Engineer: How does a small helical binder cover a greasy patch that has charged side chains along its edge? That is the problem at this site on a DUF3990 domain-containing protein from Clostridium.

The target sequence is: MDNEKRTFIGYHGTDYEGAQCILKFKNFNLSSNDNEWLGTGIYFFIDKNKNKAITNAHKWTKNYKHFKFYRILKSVITIDSNKILDFDNEILRDLYHEYRHKKVEDTKKRGIDIETNKIKFDCQVINDICDTLGFLASKQQRYISVLEDKGVPNSEIPNCTILCARNNNLIDKNSIKVQKGGSNYG

The starting minibinder, 70 residues long, is: MTEEERQARRDERTIDRLIDYLRRSDGPFDTVARAIAIVAFGMVIDGEFSAEGFHALMERIAAVREARER

Co-folded model of the target and the binder:
């Protein structure tokens, strides 16, 4: 079968106003900020354990986004399986690192300063690969901070799975539902 | 024949050659497959192969792996 599709149940953490816009227009804002390492797109927690994915999305809104009022939106995402830059695939991981090395070498040859912010640099590399090869999403296991205590270091061992969907067409607009909401600070 | 059809034929010839190399190789399958994917991506960057060709190549590599595992 030429075009197998994968379906994910994803949980997107946003603020109250963002959720209202998404629900009204059935359209997510693509990430435009410099702080999202997995490329430009819409970020979902896709852990198969539902409670884990919901918790991770919530902690993201608190510990990374610092939203006062948060919402977790459940969505169904469907992607041609061959169009996912999936870092669980060792060939794709090796391709990523080879391109990253080439980008560093090419940048140095041109006398241009290399981007020193890790998150921005990884985002540039992933966007380059996805733009070149037509990937529609990127997918990674990683660690995110879920503990409330300040000063606790991040672990190198992953605790979540994240999908960056690079356009809204991948999301079933009729599936978008509020899963959870509340206040992060009270 | 359109230019798109000419490109698809060139891509298919490239795929056939790379897959033939994969099948003939005595090296570890994963090592050779990774090398082929990296070379193919470099060819896309250089304009010698298409993104569609790259994905078709990756599907063919997966098919060869599955056939060997039987």
């Amino acid at each position: 079968m030429d075009n197998e599709k994968r379906t994910f149940i994803g949980y997107h953490g946003t603020d109250y106003e963002g959720a209202q816009c998404i629900l009204k227009f059935k359209n997510f804002n693509l990430s435009s900020n410099d702080n999202e390492w997995l490329g430009t797109g819409i970020y979902f927690f896709i852990d198969k354990n539902k409670n884990k994915a919901i918790t991770n999305a919530h902690k993201w809104t608190k510990n990374y986004k610092h939203f006062k009022f948060y919402r977790i939106l459940k969505s169904v995402i469907t992607i041609d399986s061959n169009k996912i830059l999936d870092f669980d695939n060792e060939i794709l991981r090796d391709l990523y690192h080879e391109y990253r090395h080439k980008k560093v070498e090419d940048t140095k040859k041109r006398g241009i300063d290399i981007e020193t912010n890790k998150i921005k640099f990884d985002c540039q590399v992933i966007n380059d690969i996805c733009d070149t090869l037509g990937f529609l999403a990127s997918k990674q296991q990683r660690y995110i901070s879920v503990l409330e205590d300040k000063g606790v270091p991040n672990s190198e061992i992953p605790n979540c799975t994240i999908l960056c969907a690079r356009n809204n067409n991948l999301i079933d607009k009729n599936s978008i539902k509020v899963q959870k909401g509340g206040s992060n600070y009270g | 024949m359109t230019e798109e059809e000419r490109q698809a034929r060139r891509d298919e010839r490239t795929i056939d050659r790379l897959i033939d190399y994969l099948r003939r190789s005595d090296g570890p399958f994963d090592t050779v497959a990774r090398a082929i994917a990296i070379v193919a991506f470099g060819m896309v960057i250089d304009g010698e192969f298409s993104a569609e060709g790259f994905h078709a190549l990756m599907e063919r590599i997966a098919a060869v792996r599955e056939a060997r595992e039987r």

Analyst: Every structure and effect here is computed rather than measured, resting on how a prediction model rates the interface. Binder helices 2 and 3 lie across target I91, L95, Y99, I129 and L133, beside the target's acidic E90, D94 and E98. Each step edits the baseline, meaning the best binder so far.

Engineer: The first step is A37F with A51F. A37, on helix 2, only grazes target I91 and L95, while A51, on helix 3, rests against target L133. What happens?

Analyst: The pair is predicted to weaken binding greatly and is dropped. The model cannot place the binder reliably, so there are no new contacts to read. One or both rings may need more room than the alanines leave.

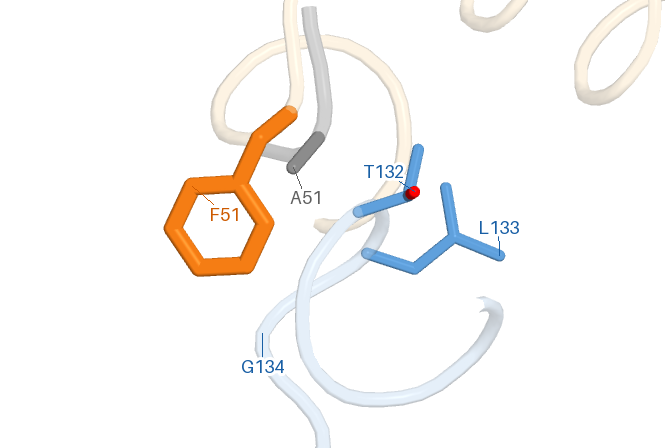
A51F beside target T132, L133 and G134, with the old side chain gray, the new one orange and target residues blue. Throughout, dashed lines are the polar contacts of just the one model drawn; the text follows the consensus of the predictions, so the two can differ.

Engineer: What about A33Y with H55L? A33, on helix 2, brushes target I91. H55, on helix 3, hydrogen-bonds to the target backbone at N82 and L133 and lies against target K83 and F135.

Analyst: Predicted binding is far weaker, with no dependable placement, so the baseline stays. Leucine's side chain cannot make those hydrogen bonds, though the bulky tyrosine could also be responsible.

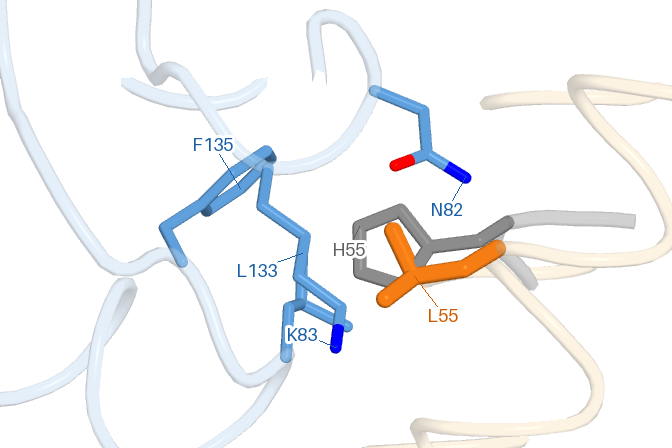
H55L among target N82, K83, L133 and F135.

Engineer: And A51Q with F54L? Both original residues touch target L133 from helix 3, and F54 also reaches target L95.

Analyst: This variant is much less likely to bind, by the model, and is set aside. Its contacts are uncertain. Glutamine may crowd a polar group against the patch, and leucine may cover less of it than the ring does.

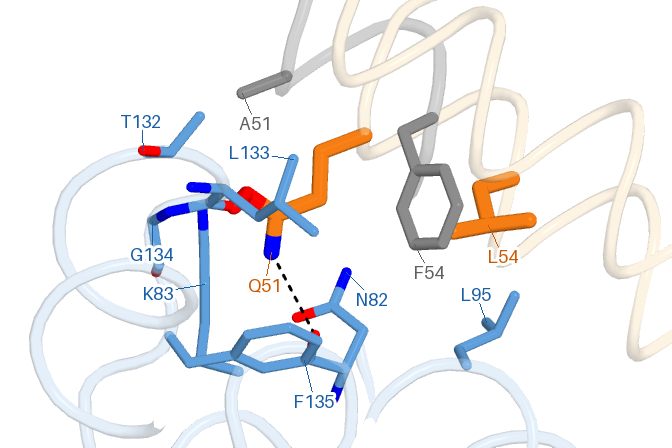
A51Q and F54L with nearby target residues, including L95, L133 and F135.

Engineer: Next are A33V and R34I, on helix 2. A33 just reaches target I91, whereas R34 lies along target E90, I91 and D94, forming salt bridges with both acids.

Analyst: Predicted binding is weaker, and neither edit is kept. V33 now sits against target I91 and binder V44 gains target T132, but I34 touches only target D94, and binder F54 loses target L95. A likely cost is putting a greasy side chain beside an acid with no polar interaction to replace the salt bridges.

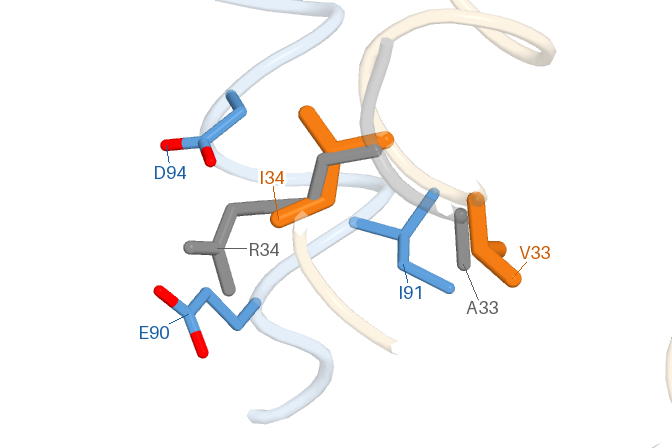
R34I and A33V beside target E90, I91 and D94.

Engineer: How about I38A with V44A? On helix 2, I38 leans on target E98, and V44 on target L133.

Analyst: Together they are predicted to weaken binding sharply, so the baseline holds. No convincing complex emerges. Alanine suits a helix, but it probably offers too little surface at one or both positions.

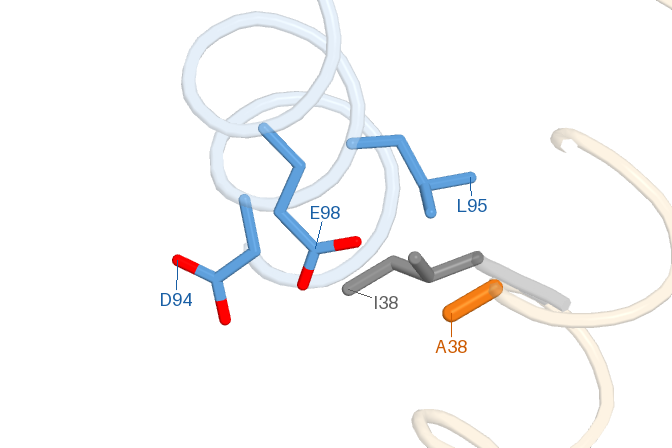
I38A near target D94, L95 and E98.

Engineer: Take F41Y with A51N. F41, on helix 2, nestles among target L95, Y99, I129, T132 and L133, and A51 shares the contact with target L133.

Analyst: By the model, binding becomes far less likely, and the pair is discarded. The binder's position is unresolved. Both edits bring polar groups to a greasy surface, where they may shed water without finding hydrogen-bond partners.

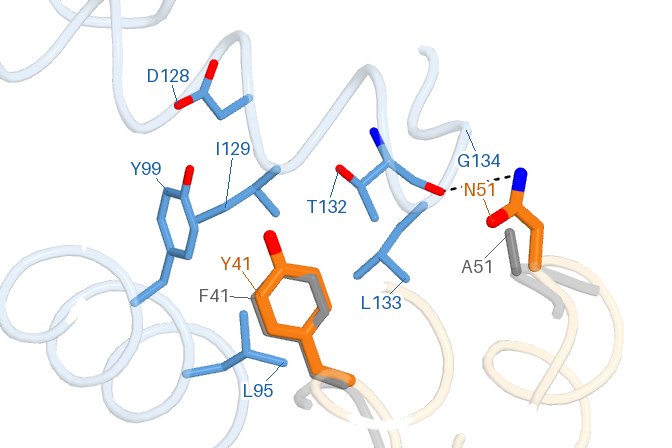
F41Y and A51N with surrounding target residues, including L95, Y99, I129 and L133.

Engineer: What do R34D and F54L do? R34 pairs with target E90 and D94, and F54 covers target L95 and L133.

Analyst: They are predicted to weaken binding severely and are not carried forward. There is no trustworthy structure, but aspartate would plausibly repel the two acids. F54L has now appeared in two poor variants, though never alone, so its share is unknown.

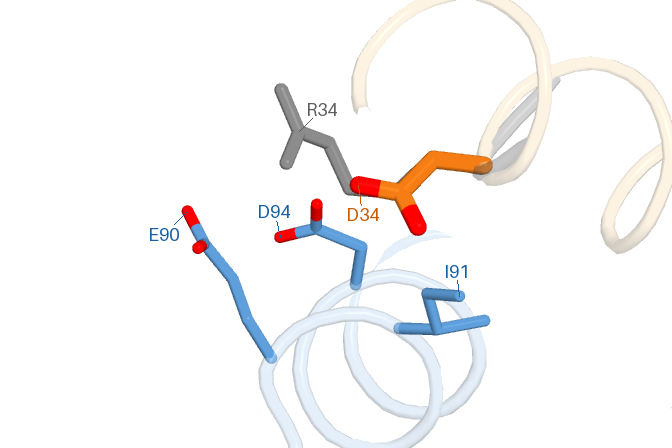
R34D, laid onto the earlier design's pose, near target E90, I91 and D94.

Engineer: Consider I45L with H55F. I45, on helix 2, touches target Y99 and K102, and H55 bonds to the target backbone at N82 and L133.

Analyst: Predicted binding is much weaker, leaving the baseline as it is. The model finds no clear fit. Phenylalanine keeps a ring but lacks histidine's nitrogens, which suggests that the hydrogen bonds matter, although the changed branching at 45 may contribute.

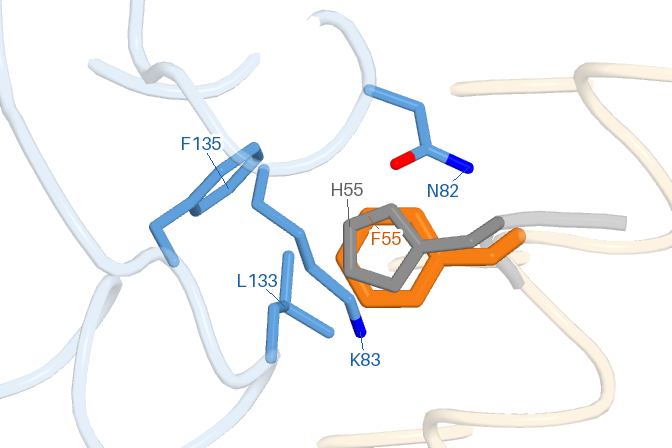
H55F among target N82, K83, L133 and F135.

Engineer: And A37L with A51V? A37 skims target I91 and L95, and A51 meets target L133.

Analyst: This design is far less likely to bind, by the model, and is dropped with its placement unsettled. Both replacements are nonpolar and smaller than phenylalanine, so at least one position may have little room even for moderate growth.

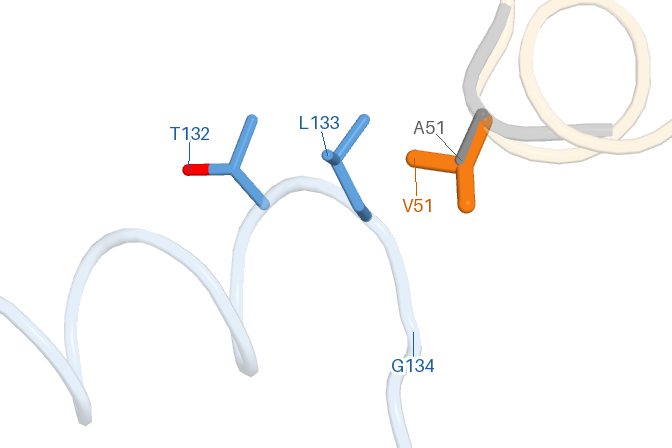
A51V, laid onto the earlier design's pose, beside target T132, L133 and G134.

Engineer: Now A51H with E59D, both on helix 3. A51 sits on target L133, and E59 hydrogen-bonds to N82 in a target loop.

Analyst: The step is predicted to weaken binding greatly, so neither edit stays. Without reliable contacts, I can only infer that histidine is too large or that the shorter aspartate falls short of target N82.

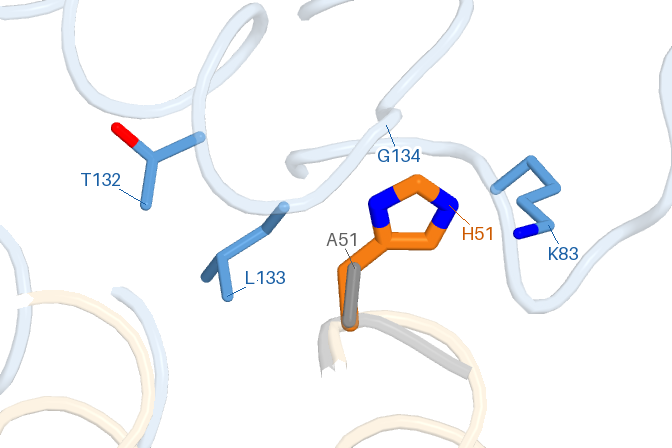
A51H near target K83, T132, L133 and G134.

Engineer: What of F41I with H55S? F41 spans the patch from target L95 to L133, and H55 holds the target backbone while touching target K83 and F135.

Analyst: Predicted binding is far weaker, and the baseline is unchanged. No credible arrangement appears. Isoleucine may underfill the ring's space, and serine, though able to hydrogen-bond, may be too short to bridge the same backbone groups.

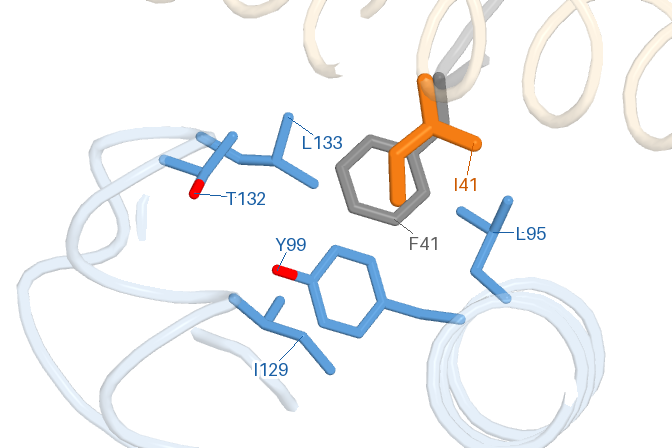
F41I among target L95, Y99, I129, T132 and L133.

Engineer: Next come R34S and I38Y. R34 has its salt bridges to target E90 and D94, and I38 rests on target E98.

Analyst: This pair is predicted to strengthen binding greatly, and it becomes the baseline. S34 hydrogen-bonds to target D94. Y38 lies against target E98 and Y99 and hydrogen-bonds to the backbone of that glutamate. Binder A33, V44 and M58 gain contacts with target I91, T132 and L92 respectively, while I45 loses target Y99.

So the salt bridges are dispensable in this combination. Serine offers the acid a hydrogen-bond donor, unlike isoleucine or aspartate, and tyrosine covers more surface. Either or both could explain the gain.

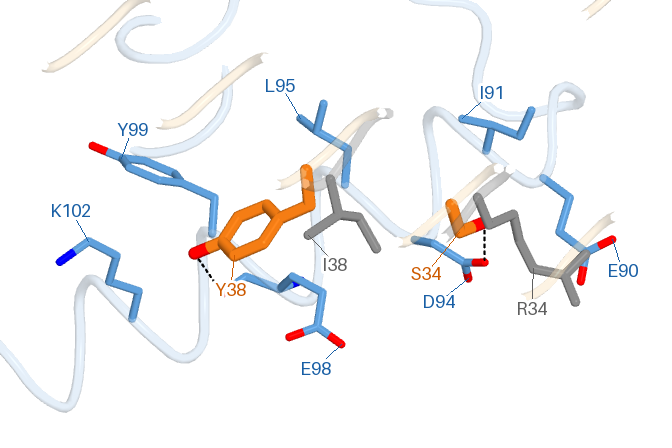
R34S and I38Y with nearby target residues, including E90, D94, E98 and Y99.

Engineer: From that baseline, what about A37H with A51P? In the starting structure, A37 lightly touches target I91 and L95, and A51 still contacts target L133.

Analyst: The model makes this variant much less likely to bind, so it is set aside. Its docking is uncertain. Proline could disrupt helix 3 because it lacks a backbone hydrogen-bond donor, and histidine could crowd position 37.

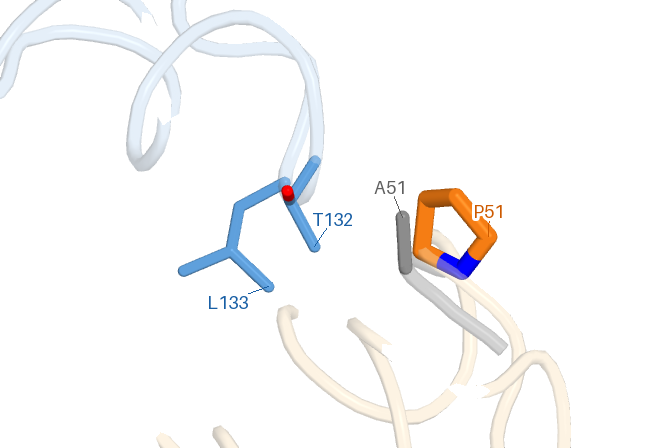
A51P, laid onto the earlier design's pose, beside target T132 and L133.

Engineer: And D30L with G42M, on helix 2? D30 sits near the like charge of target E90, while G42 has no consistent target contact.

Analyst: Predicted binding is stronger, and both edits join the baseline. L30 settles against target I91, and M42 reaches target Y99 and K102. Binder I45 regains target Y99, though Y38 loses its backbone hydrogen bond. Relief of repulsion, added packing and replacement of a flexible glycine in a helix are all plausible contributors.

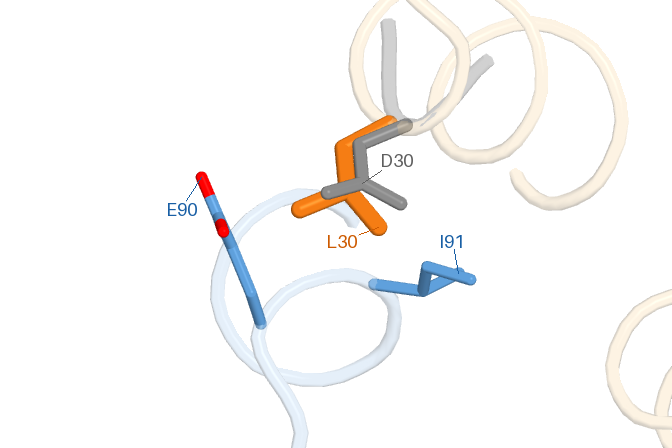
D30L beside target E90 and I91.

Engineer: Suppose F41I is paired with E59S. F41 still contacts target L95, Y99, I129, T132 and L133, while E59 now only brushes target N82.

Analyst: That is predicted to weaken binding sharply, and the baseline stands. I41 keeps those contacts except target T132, S59 touches target D2, and binder Y38 loses target Y99. The contact changes look modest for so large an effect. Since E59 is already marginal, I suspect the missing ring, but the step does not isolate it.

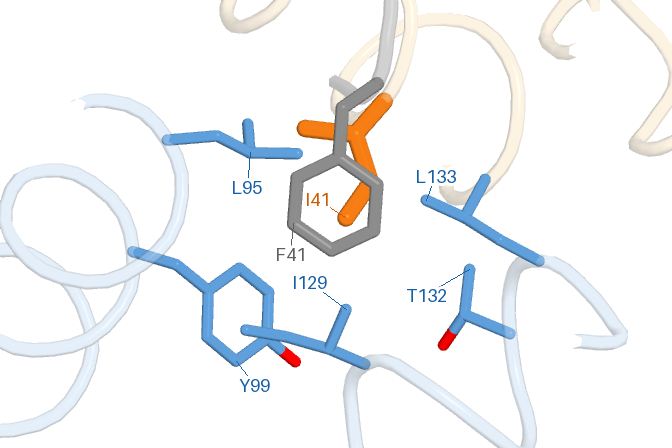
F41I with target L95, Y99, I129, T132 and L133.

Engineer: How do L30R and M58V fare? L30 touches target I91, and M58, on helix 3, touches target I91 and L92.

Analyst: Predicted binding is about the same, so the baseline is retained. R30 forms salt bridges with target E90 and D94 but also approaches the positive target R93. V58 merely grazes target N89, and binder F54 gains target L92. Position 30 may accept either leucine or arginine, or a gain from one edit may hide a loss from the other.

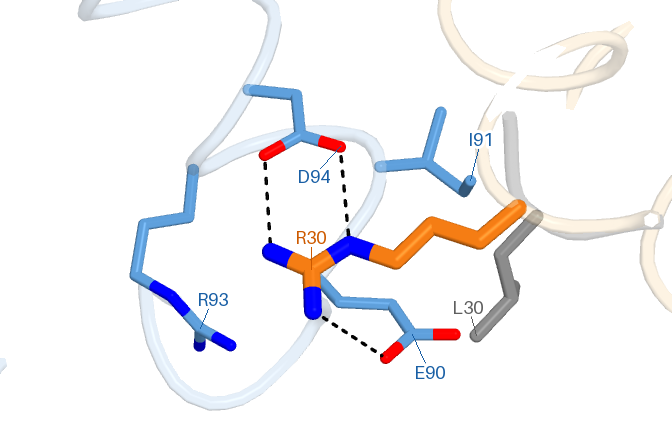
L30R near target E90, I91, R93 and D94.

Engineer: What about F41M with I45P? F41 sits in the greasy patch, and both it and I45 touch target Y99.

Analyst: Binding is far less likely, by the model, and the pair is dropped. The binder shifts, neither new residue keeps a steady contact, and binder V44 loses target L133. Proline may distort helix 2, and flexible methionine may be a poor substitute for a rigid ring.

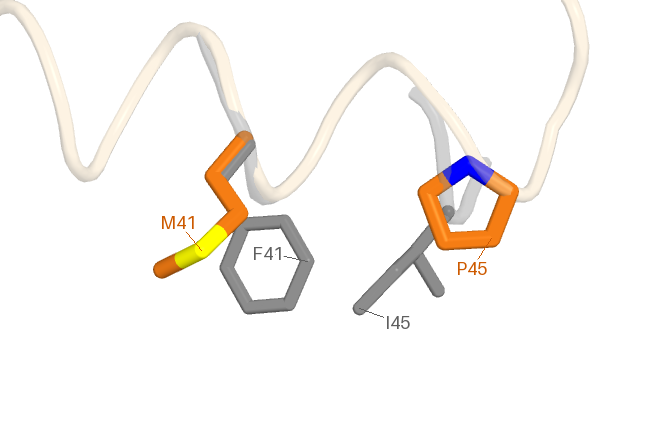
F41M and I45P, with the old binder laid onto the new pose and no target residue close enough to be drawn.

Engineer: Which design comes out best overall?

Analyst: The one carrying D30L, R34S, I38Y and G42M. Its predicted binding is far stronger than the starting design's, and its interface is modelled with confidence.

Its sequence is: MTEEERQARRDERTIDRLIDYLRRSDGPFLTVASAIAYVAFMMVIDGEFSAEGFHALMERIAAVREARER

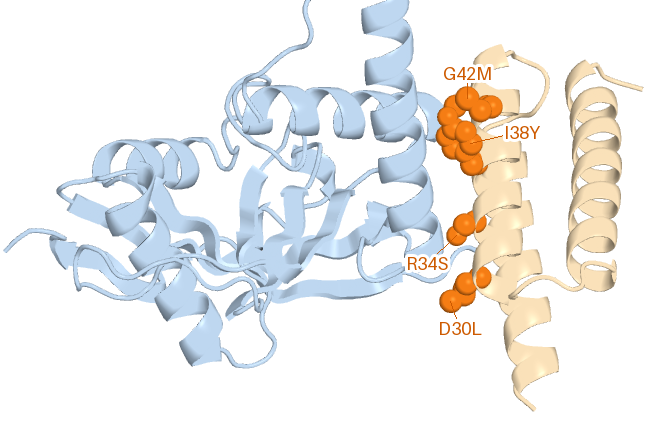
The whole final complex, with the target pale blue, the binder pale orange and side chains that differ from the start as orange spheres.

Engineer: What does this target want from a binder?

Analyst: The predictions favor a nonpolar center, with binder F41 and F54 over target L95 and L133, supported by V44, I45 and M58. They favor small alanines at binder positions 37 and 51, and histidine at 55 to hydrogen-bond with the target backbone.

Along helix 2, they favor a small hydrogen-bond donor at 34 facing target D94, tyrosine at 38 and methionine at 42 around target Y99, and a nonacidic residue such as leucine at 30.

They disfavor acids facing target E90 and D94, proline within the contact helices, enlarging the two alanines, trimming 38 and 44 together, and replacing F41, F54 or H55. Because the edits all come in pairs, each preference for a single position remains an inference.